# Nanobody variants against an EDRF1 TPR repeats region domain-containing protein

The target is an EDRF1 TPR repeats region domain-containing protein from Rotaria socialis.

Target sequence (possibly a single domain): MGAYWMNKCAQAAKNFDHEAAKEVKDQFRKSFESFDAGIQAFEKINDKSNIALLHSKLGRLMSYYAQFYAPVVNGVRQEFYQQKRQSYQKAFDYFHRGLKLIENRPDLSDIYRTLSWELSNTYFTMATSLQDYAPLITMSQDDIEKEIIDCMTRALKHLDIELNTPSSHRYTLAKYRAATIHHRLASLLHNPP

Starting nanobody (numbered sequentially, without an antibody scheme): QVQLVESGGGLVQPGGRLRLSCAASGFTFLRARMQWYRQSPGTERELVAAIDNTFNDIDYGDSVKGRFTISRDNAKTTVYLEMNSLKPEDTATYYCSAKAAGKKYWGRGTQVTVSS

Co-folded model of the target and the binder:
């Protein structure tokens, strides 16, 4: 996403501008069509490497679209949460399909690790988004906390590859992220006195 | 082979209702943007409604907002158009359309006639 589109998204969020929001949605739709057309082209030649990479791009696109549903419109709290949740679920589906496609290709391990990293990041992003919007969501506090815990647990699961690869360029960042997740989980449990 | 088969058209009185169906095959339904268009003799085709599974987005033409409802059944690969409070100006041939992987496909159409 270029700086121009990020500025348009911020303006729509700030000013409740339905025309700017439509323009942003159209850009997401065009980006999806481009990536989807790419997948179908690479499927014709059975290029699993590029198909998996395009699934990563689609997963990231859907994660960004979920973040687009920031609560800038009063009175639409629960509707935003359901739309946000659906978009994150689609992101997870794209990442999982990419991982499944190349799971038996050790020659594509770098792509596999990148997909796992992106999936972990997306779970972490969803968890932090739930924390940011918890006061605005019409759900019980217990249900929100359970969903945050589930997302963080899944983020930890998908860090395992990097955490077991000390030579990875992501190893130090993966360790920092895991410590951050563990700290947040401990805080949610409200250590008993 | 892409196929879009419309059904459910017919003759109905003003204020009546109809439900159109479009059975789709030959493409990845879940990734397609499904649309309904209509055309009266001597006019251009106009968008009636569109539904997008990827972004969970629905669009309606201004003249049908509040009266028509588009929906899809992904298990049956079918798109529906529920038409309520029908008016004589809704008389047209209704076409199912799919946009997938940068290509647009059309059905053969089904006739809706609203008259006394």
């Amino acid at each position: 996403m270029g700086a121009y589109w990020m500025n348009k998204c911020a303006q729509a969020a700030k000013n409740f501008d339905h025309e700017a929001a439509k323009e942003v949605k159209d850009q997401f739709r065009k980006s999806f069509e481009s990536f989807d057309a790419g997948i179908q082209a690479f499927e014709k030649i059975n290029d699993k490497s590029n198909i998996a990479l395009l699934h990563s791009k689609l997963g990231r696109l859907m994660s960004y679209y979920a973040q687009f549903y920031a609560p800038v419109v009063n009175g639409v709290r629960q509707e935003f949460y359901q739309q946000k949740r659906q978009s994150y679920q689609k992101a997870f589906d794209y990442f999982h399909r990419g991982l499944k496609l190349i799971e038996n290709r050790p020659d594509l391990s770098d792509i596999y690790r990148t997909l796992s990293w992106e999936l972990s990041n997306t779970y972490f992003t969803m968890a932090t988004s739930l924390q940011d919007y918890a006061p605005l969501i019409t759900m019980s506090q217990d249900d929100i906390e359970k969903e945050i815990i589930d997302c963080m647990t899944r983020a930890l699961k998908h860090l395992d590859i990097e955490l077991n690869t000390p030579s990875s360029h992501r190893y130090t960042l993966a360790k920092y992220r895991a410590a951050t997740i563990h700290h947040r989980l401990a805080s949610l449990l409200h250590n008993p006195p | 082979q892409v196929q879009l088969v419309e059904s459910g058209g017919g003759l109905v009185q003003p204020g009546g209702r109809l439900r159109l169906s479009c059975a789709a095959s030959g493409f990845t339904f879940l990734r397609a943007r499904m649309q309904w268009y209509r055309q009266s003799p001597g006019t251009e085709r106009e968008l009636v409604a569109a539904i997008d599974n990827t972004f969970n987005d629905i669009d309606y033409g201004d003249s049908v907002k509040g009266r028509f409802t588009i929906s899809r059944d992904n298990a049956k690969t079918t798109v529906y158009l529920e038409m309520n409070s029908l008016k004589p100006e809704d008389t047209a041939t209704y076409y199912c359309s799919a946009k997938a992987a940068g290509k647009k496909y059309w059905g053969r159409g089904t006739q809706v006639t609203v008259s006394s």

All structures and effects described here are computed predictions and may not reflect real binding.

## 1. F55M

Predicted affinity for F55M is compromised. In CDR2, the binder's F55 rests against target F28, R29, F32, M62 and Y65, a largely hydrophobic helical patch. With methionine, the model cannot place the nanobody reliably. A flexible chain is probably a poor substitute for a flat ring among these aromatics.

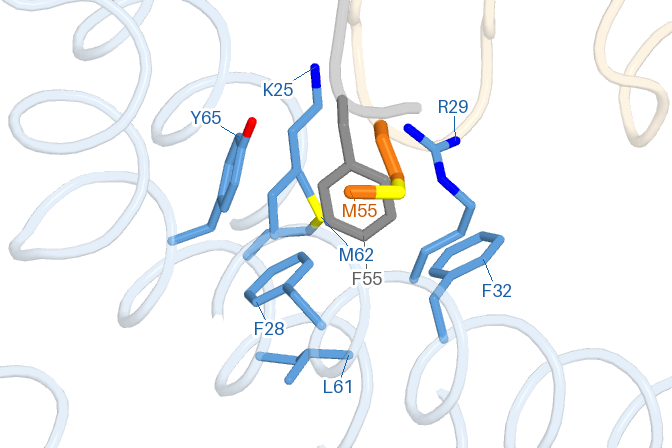
F55M near target F28, F32, M62 and Y65, with the old side chain in gray, the new one in orange and target residues in blue. Each close-up shows one of several predicted models, with close polar atoms joined by dashes; only those that persist from model to model count as bonds in the text.

## 2. A101N

Next to the working design, the A101N variant is predicted to bind worse. The small CDR3 alanine sits against target Q40, while the asparagine variant has no dependable placement. A larger, polar group may be hard to accommodate there.

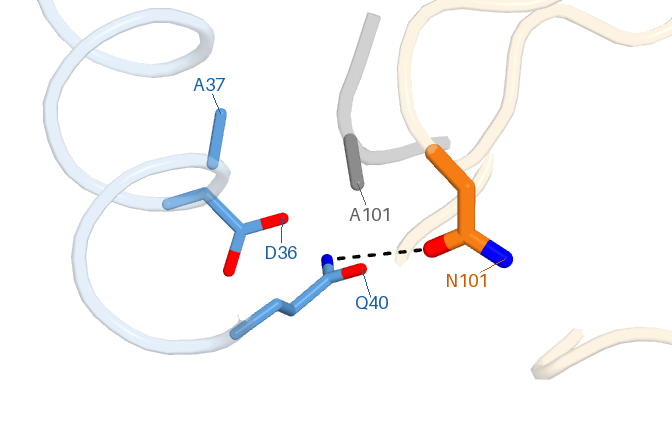
A101N beside target D36, A37 and Q40.

## 3. R33K

Per the model, R33K probably enhances recognition greatly. The binder's R33, in CDR1, lies against target R29, bringing two positive charges close together. Lysine keeps the contact without that close charge pairing, which plausibly eases repulsion.

Binder R31 and T54 also gain hydrogen bonds to target R29, the former through a backbone group. Binder T54 loses its contact with target M62, D57 its salt bridge to target R29, and K99 its packing against target E33. R33K becomes the working design.

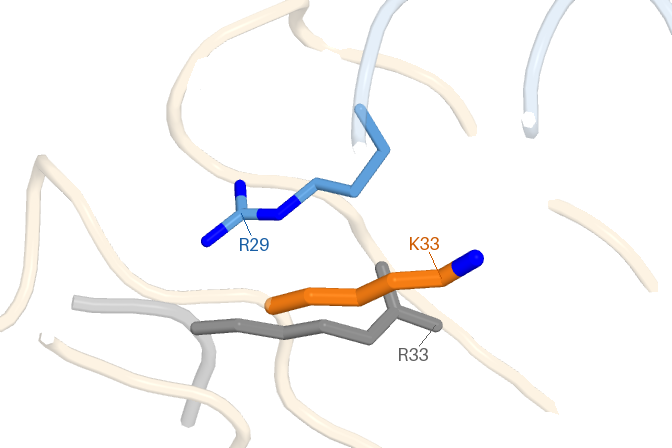
R33K beside target R29.

## 4. D59G

Expected affinity for D59G is severely compromised. The CDR2 aspartate only grazes target K25, yet with glycine the model finds no convincing complex. So light a contact does not explain the size of the drop, though lost charge attraction and a looser backbone could both contribute.

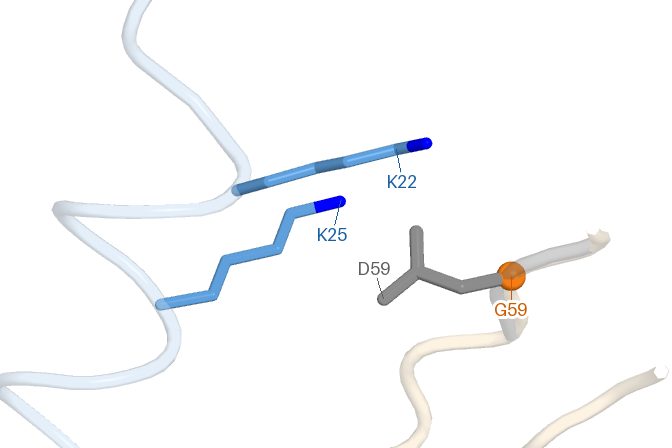
D59G, laid onto the earlier design's pose, near target K22 and K25.

## 5. G102V

The G102V variant is predicted to bind worse than the working design. In CDR3, G102 makes a backbone hydrogen bond with target E33. Valine replaces it with packing against the same residue, and binder K99 gains a salt bridge to that glutamate. The branched side chain may disfavor the loop shape that allows the backbone bond.

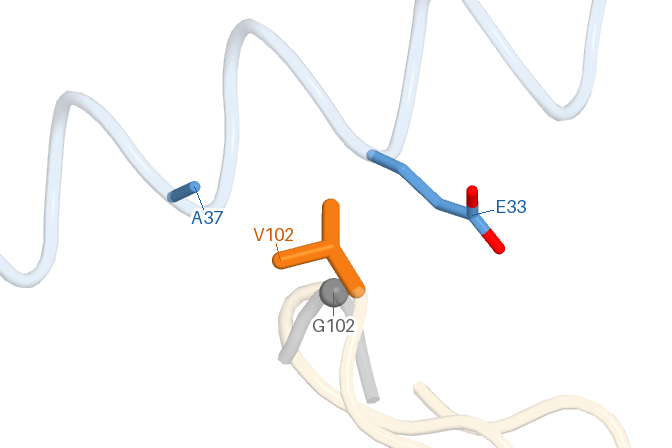
G102V near target E33 and A37.

## 6. T54S

Per the model, T54S probably impairs recognition. The CDR2 threonine touches target F32, hydrogen-bonds to R29 and makes a backbone hydrogen bond with K90. Serine keeps only the F32 contact.

Binder R31 and A101 gain contacts with target D36, but R31 loses its bond to target R29, and binder D57 no longer rests against target K25. Since serine retains the hydroxyl, threonine's methyl group may be what holds this residue in position.

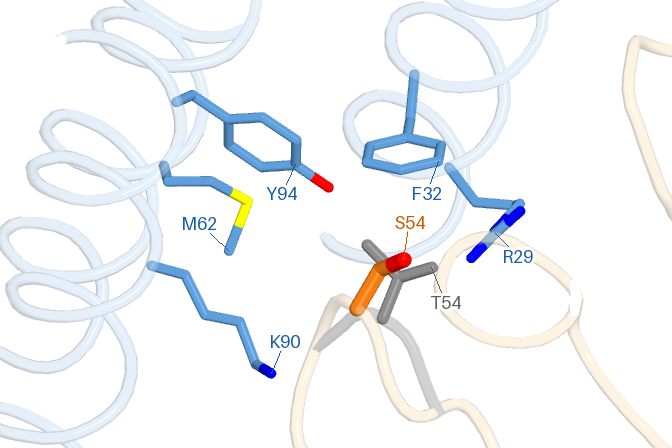
T54S near target R29, F32 and K90.

## 7. T54F

Predicted affinity for T54F falls sharply. Where threonine combines hydrogen bonding with a contact to target F32, phenylalanine leaves the binding arrangement uncertain. It lacks the hydroxyl and is probably too bulky. Together with serine, this suggests a site that is particular about both size and polarity.

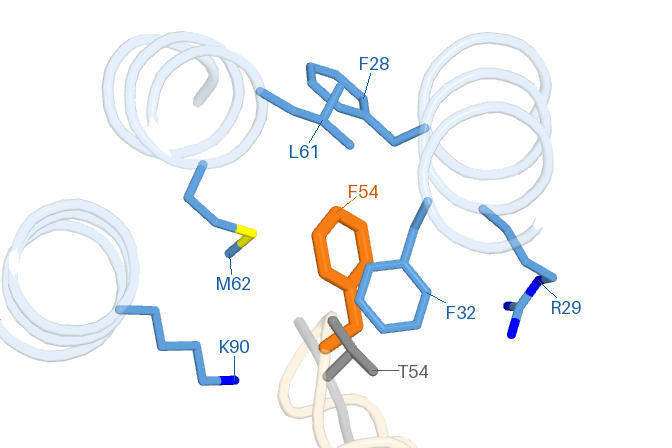
T54F near target F28, R29, F32 and K90.

## 8. K33T

Next to the working design, K33T is expected to bind much worse. The binder's lysine lies along target R29, and with threonine no trustworthy pose emerges. Removing the positive charge is evidently not enough. The position seems to need a long, slender side chain that reaches the arginine without crowding it.

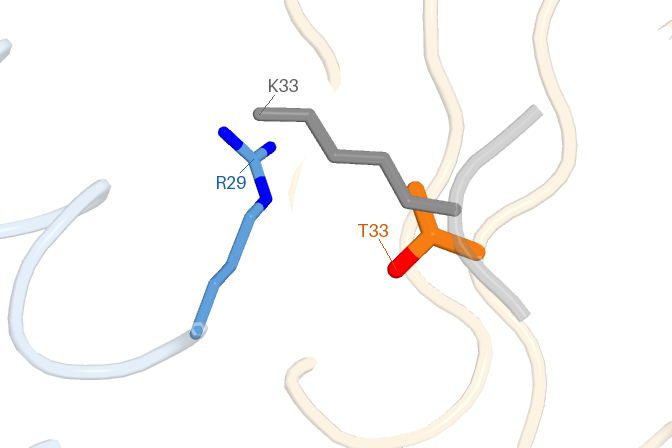
K33T beside target R29.

## 9. K99R

Per the model, K99R probably enhances recognition. In the working design, K99 of CDR3 makes a backbone hydrogen bond with target R29. Arginine instead settles against target E33 and forms a salt bridge with it. Lysine can make that bridge too, as in the starting design, but arginine's longer reach and broad guanidinium group may hold it more readily. The working design is now R33K + K99R.

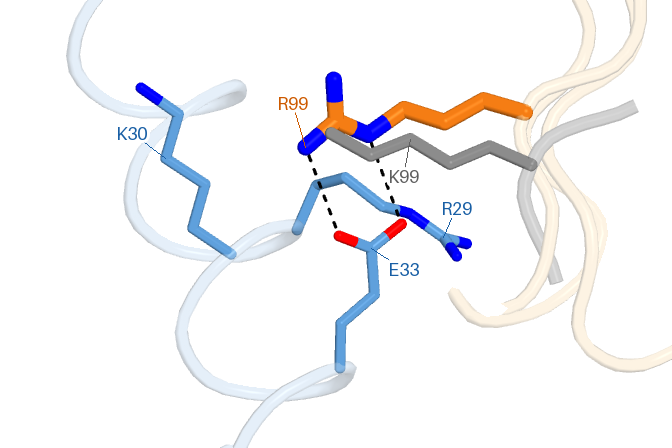
K99R near target R29, K30 and E33.

## 10. F55M

On this background, predicted affinity for F55M is heavily compromised. Methionine retains phenylalanine's contacts with target F28, M62 and Y65 but misses F32. Binder R31 also loses target F32, and T54 loses its hydrogen bonds with target R29 and K90. Binder N56 gains contacts with target Q86 and K90, apparently without compensating. The ring seems both to cover the patch and to position its neighbors.

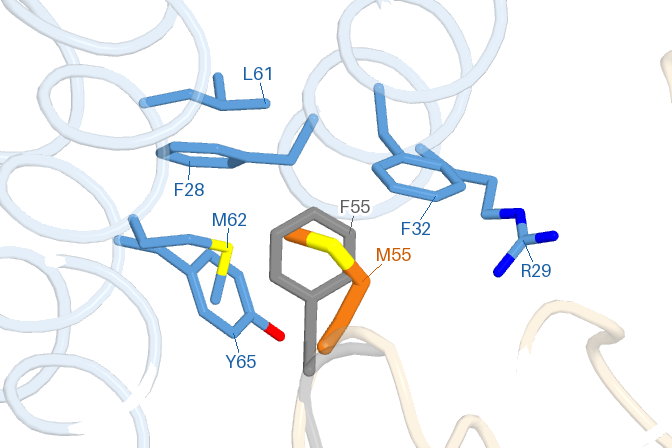
F55M near target F28, F32, M62 and Y65.

## 11. F55E

The F55E variant is predicted to bind far worse than the working design. Phenylalanine's contacts with target F28, F32, M62 and Y65 give way to a complex the model cannot resolve with confidence. Glutamate removes the ring and would put a charge against a greasy surface, where shedding water is costly.

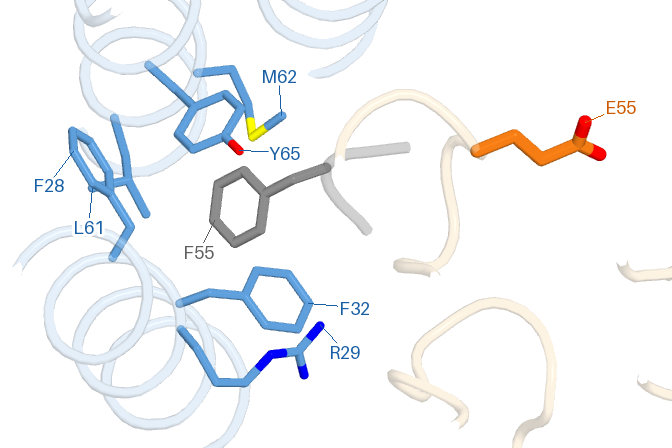
F55E, laid onto the earlier design's pose, near target F28, F32, M62 and Y65.

## 12. D59N

Per the model, D59N probably weakens recognition. In the current working design, D59 forms a salt bridge with target K25, whereas asparagine holds no persistent contact. Binder F55 and N56 pick up contacts with target R29 and Q86 respectively, while T54 loses its hydrogen bond to target R29. Asparagine is about the size of aspartate, which points to the charge as the useful feature.

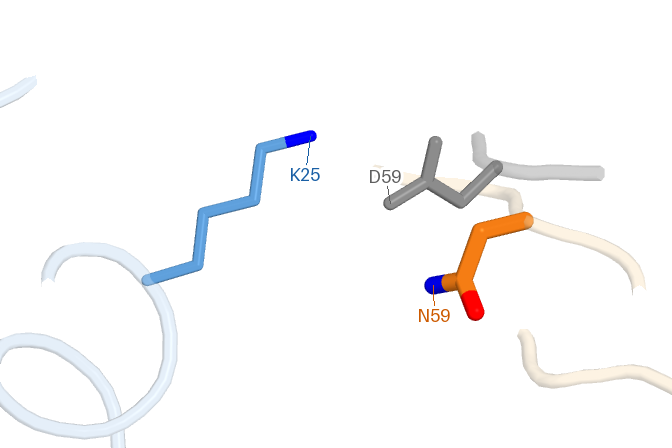
D59N near target K25.

## 13. N56S

Expected affinity for N56S is reduced. The CDR2 asparagine only brushes target Q83, Q86 and K90. Serine hydrogen-bonds to Q86 and K90 and sits against Q86, while binder F55 gains a contact with target R29. These added contacts do not explain the decline.

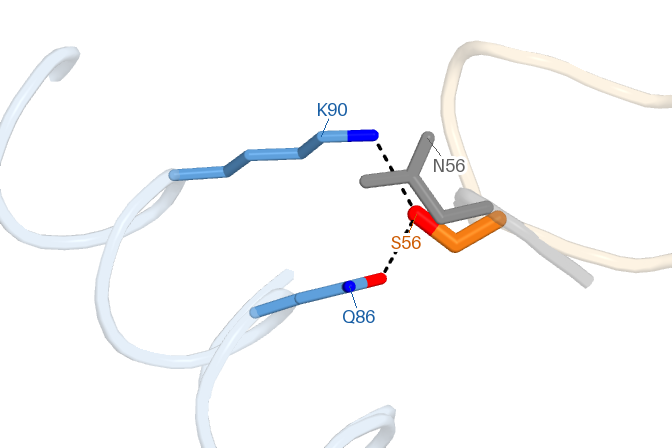
N56S near target Q86 and K90.

## 14. D57E

Next to the working design, D57E is modelled as the weaker binder. The CDR2 aspartate rests against target K25 and forms a salt bridge with it. Glutamate keeps both, adds packing against target Y65, and hydrogen-bonds to Y65, Y69 and Q83. Again, the contacts do not account for the outcome, although ordering a longer side chain may carry a cost.

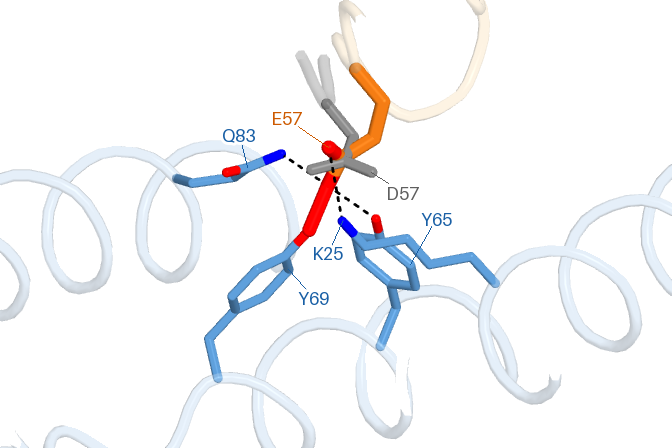
D57E near target K25, Y65, Y69 and Q83.

## 15. D59Y

Per the model, D59Y probably impairs recognition. Tyrosine gives up the salt bridge to target K25 and finds no lasting contact in return. As with glycine and asparagine, the result is consistent with a preference for negative charge here.

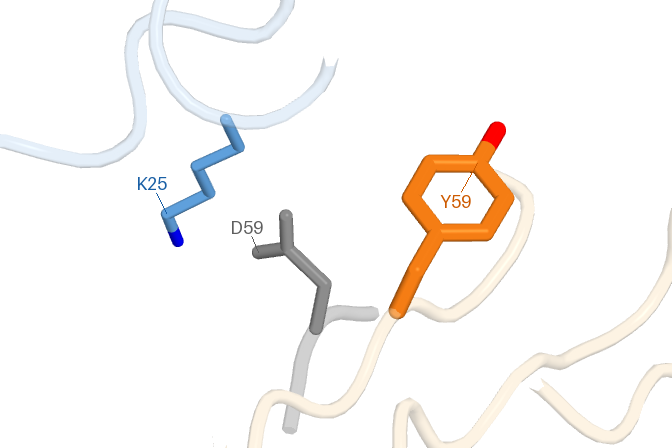
D59Y near target K25.

## The resulting design and what the target wants

The best design is R33K + K99R. It is predicted to bind far better than the starting nanobody, with moderate confidence in the modelled interface.

Final sequence: QVQLVESGGGLVQPGGRLRLSCAASGFTFLRAKMQWYRQSPGTERELVAAIDNTFNDIDYGDSVKGRFTISRDNAKTTVYLEMNSLKPEDTATYYCSARAAGKKYWGRGTQVTVSS

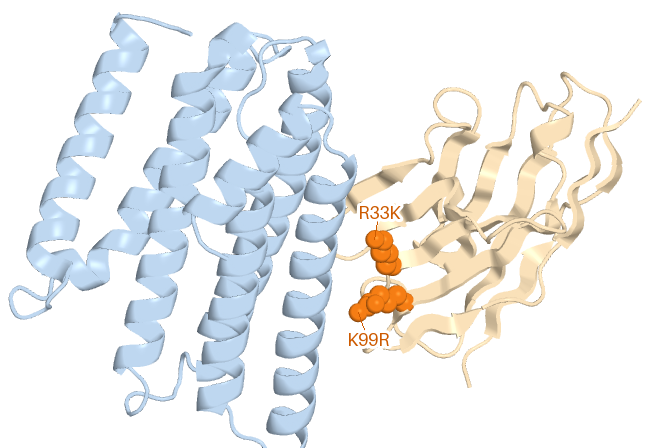
The whole final complex, with the target in pale blue, the binder in pale orange and the changed side chains at 33 and 99 as orange spheres.

The predictions favor an aromatic anchor at binder position 55, where phenylalanine covers target F28, F32, M62 and Y65. Beside it, position 54 suits threonine, which is compact enough to sit against target F32 while hydrogen-bonding to R29 and K90.

Complementary charges surround this core. Binder D57 and D59 pair with target K25, and R99 with target E33. Binder D52 pairs with target R29 and R31 with target D36, though neither is tested by an edit. At binder position 33, facing target R29, lysine is favored over both arginine and threonine.

The predictions argue against replacing the ring at 55, shrinking or enlarging 54, removing the charge at 59, or adding bulk at CDR3 positions 101 and 102. They also favor keeping N56 and D57, where substitutions add hydrogen bonds yet lower the predicted affinity.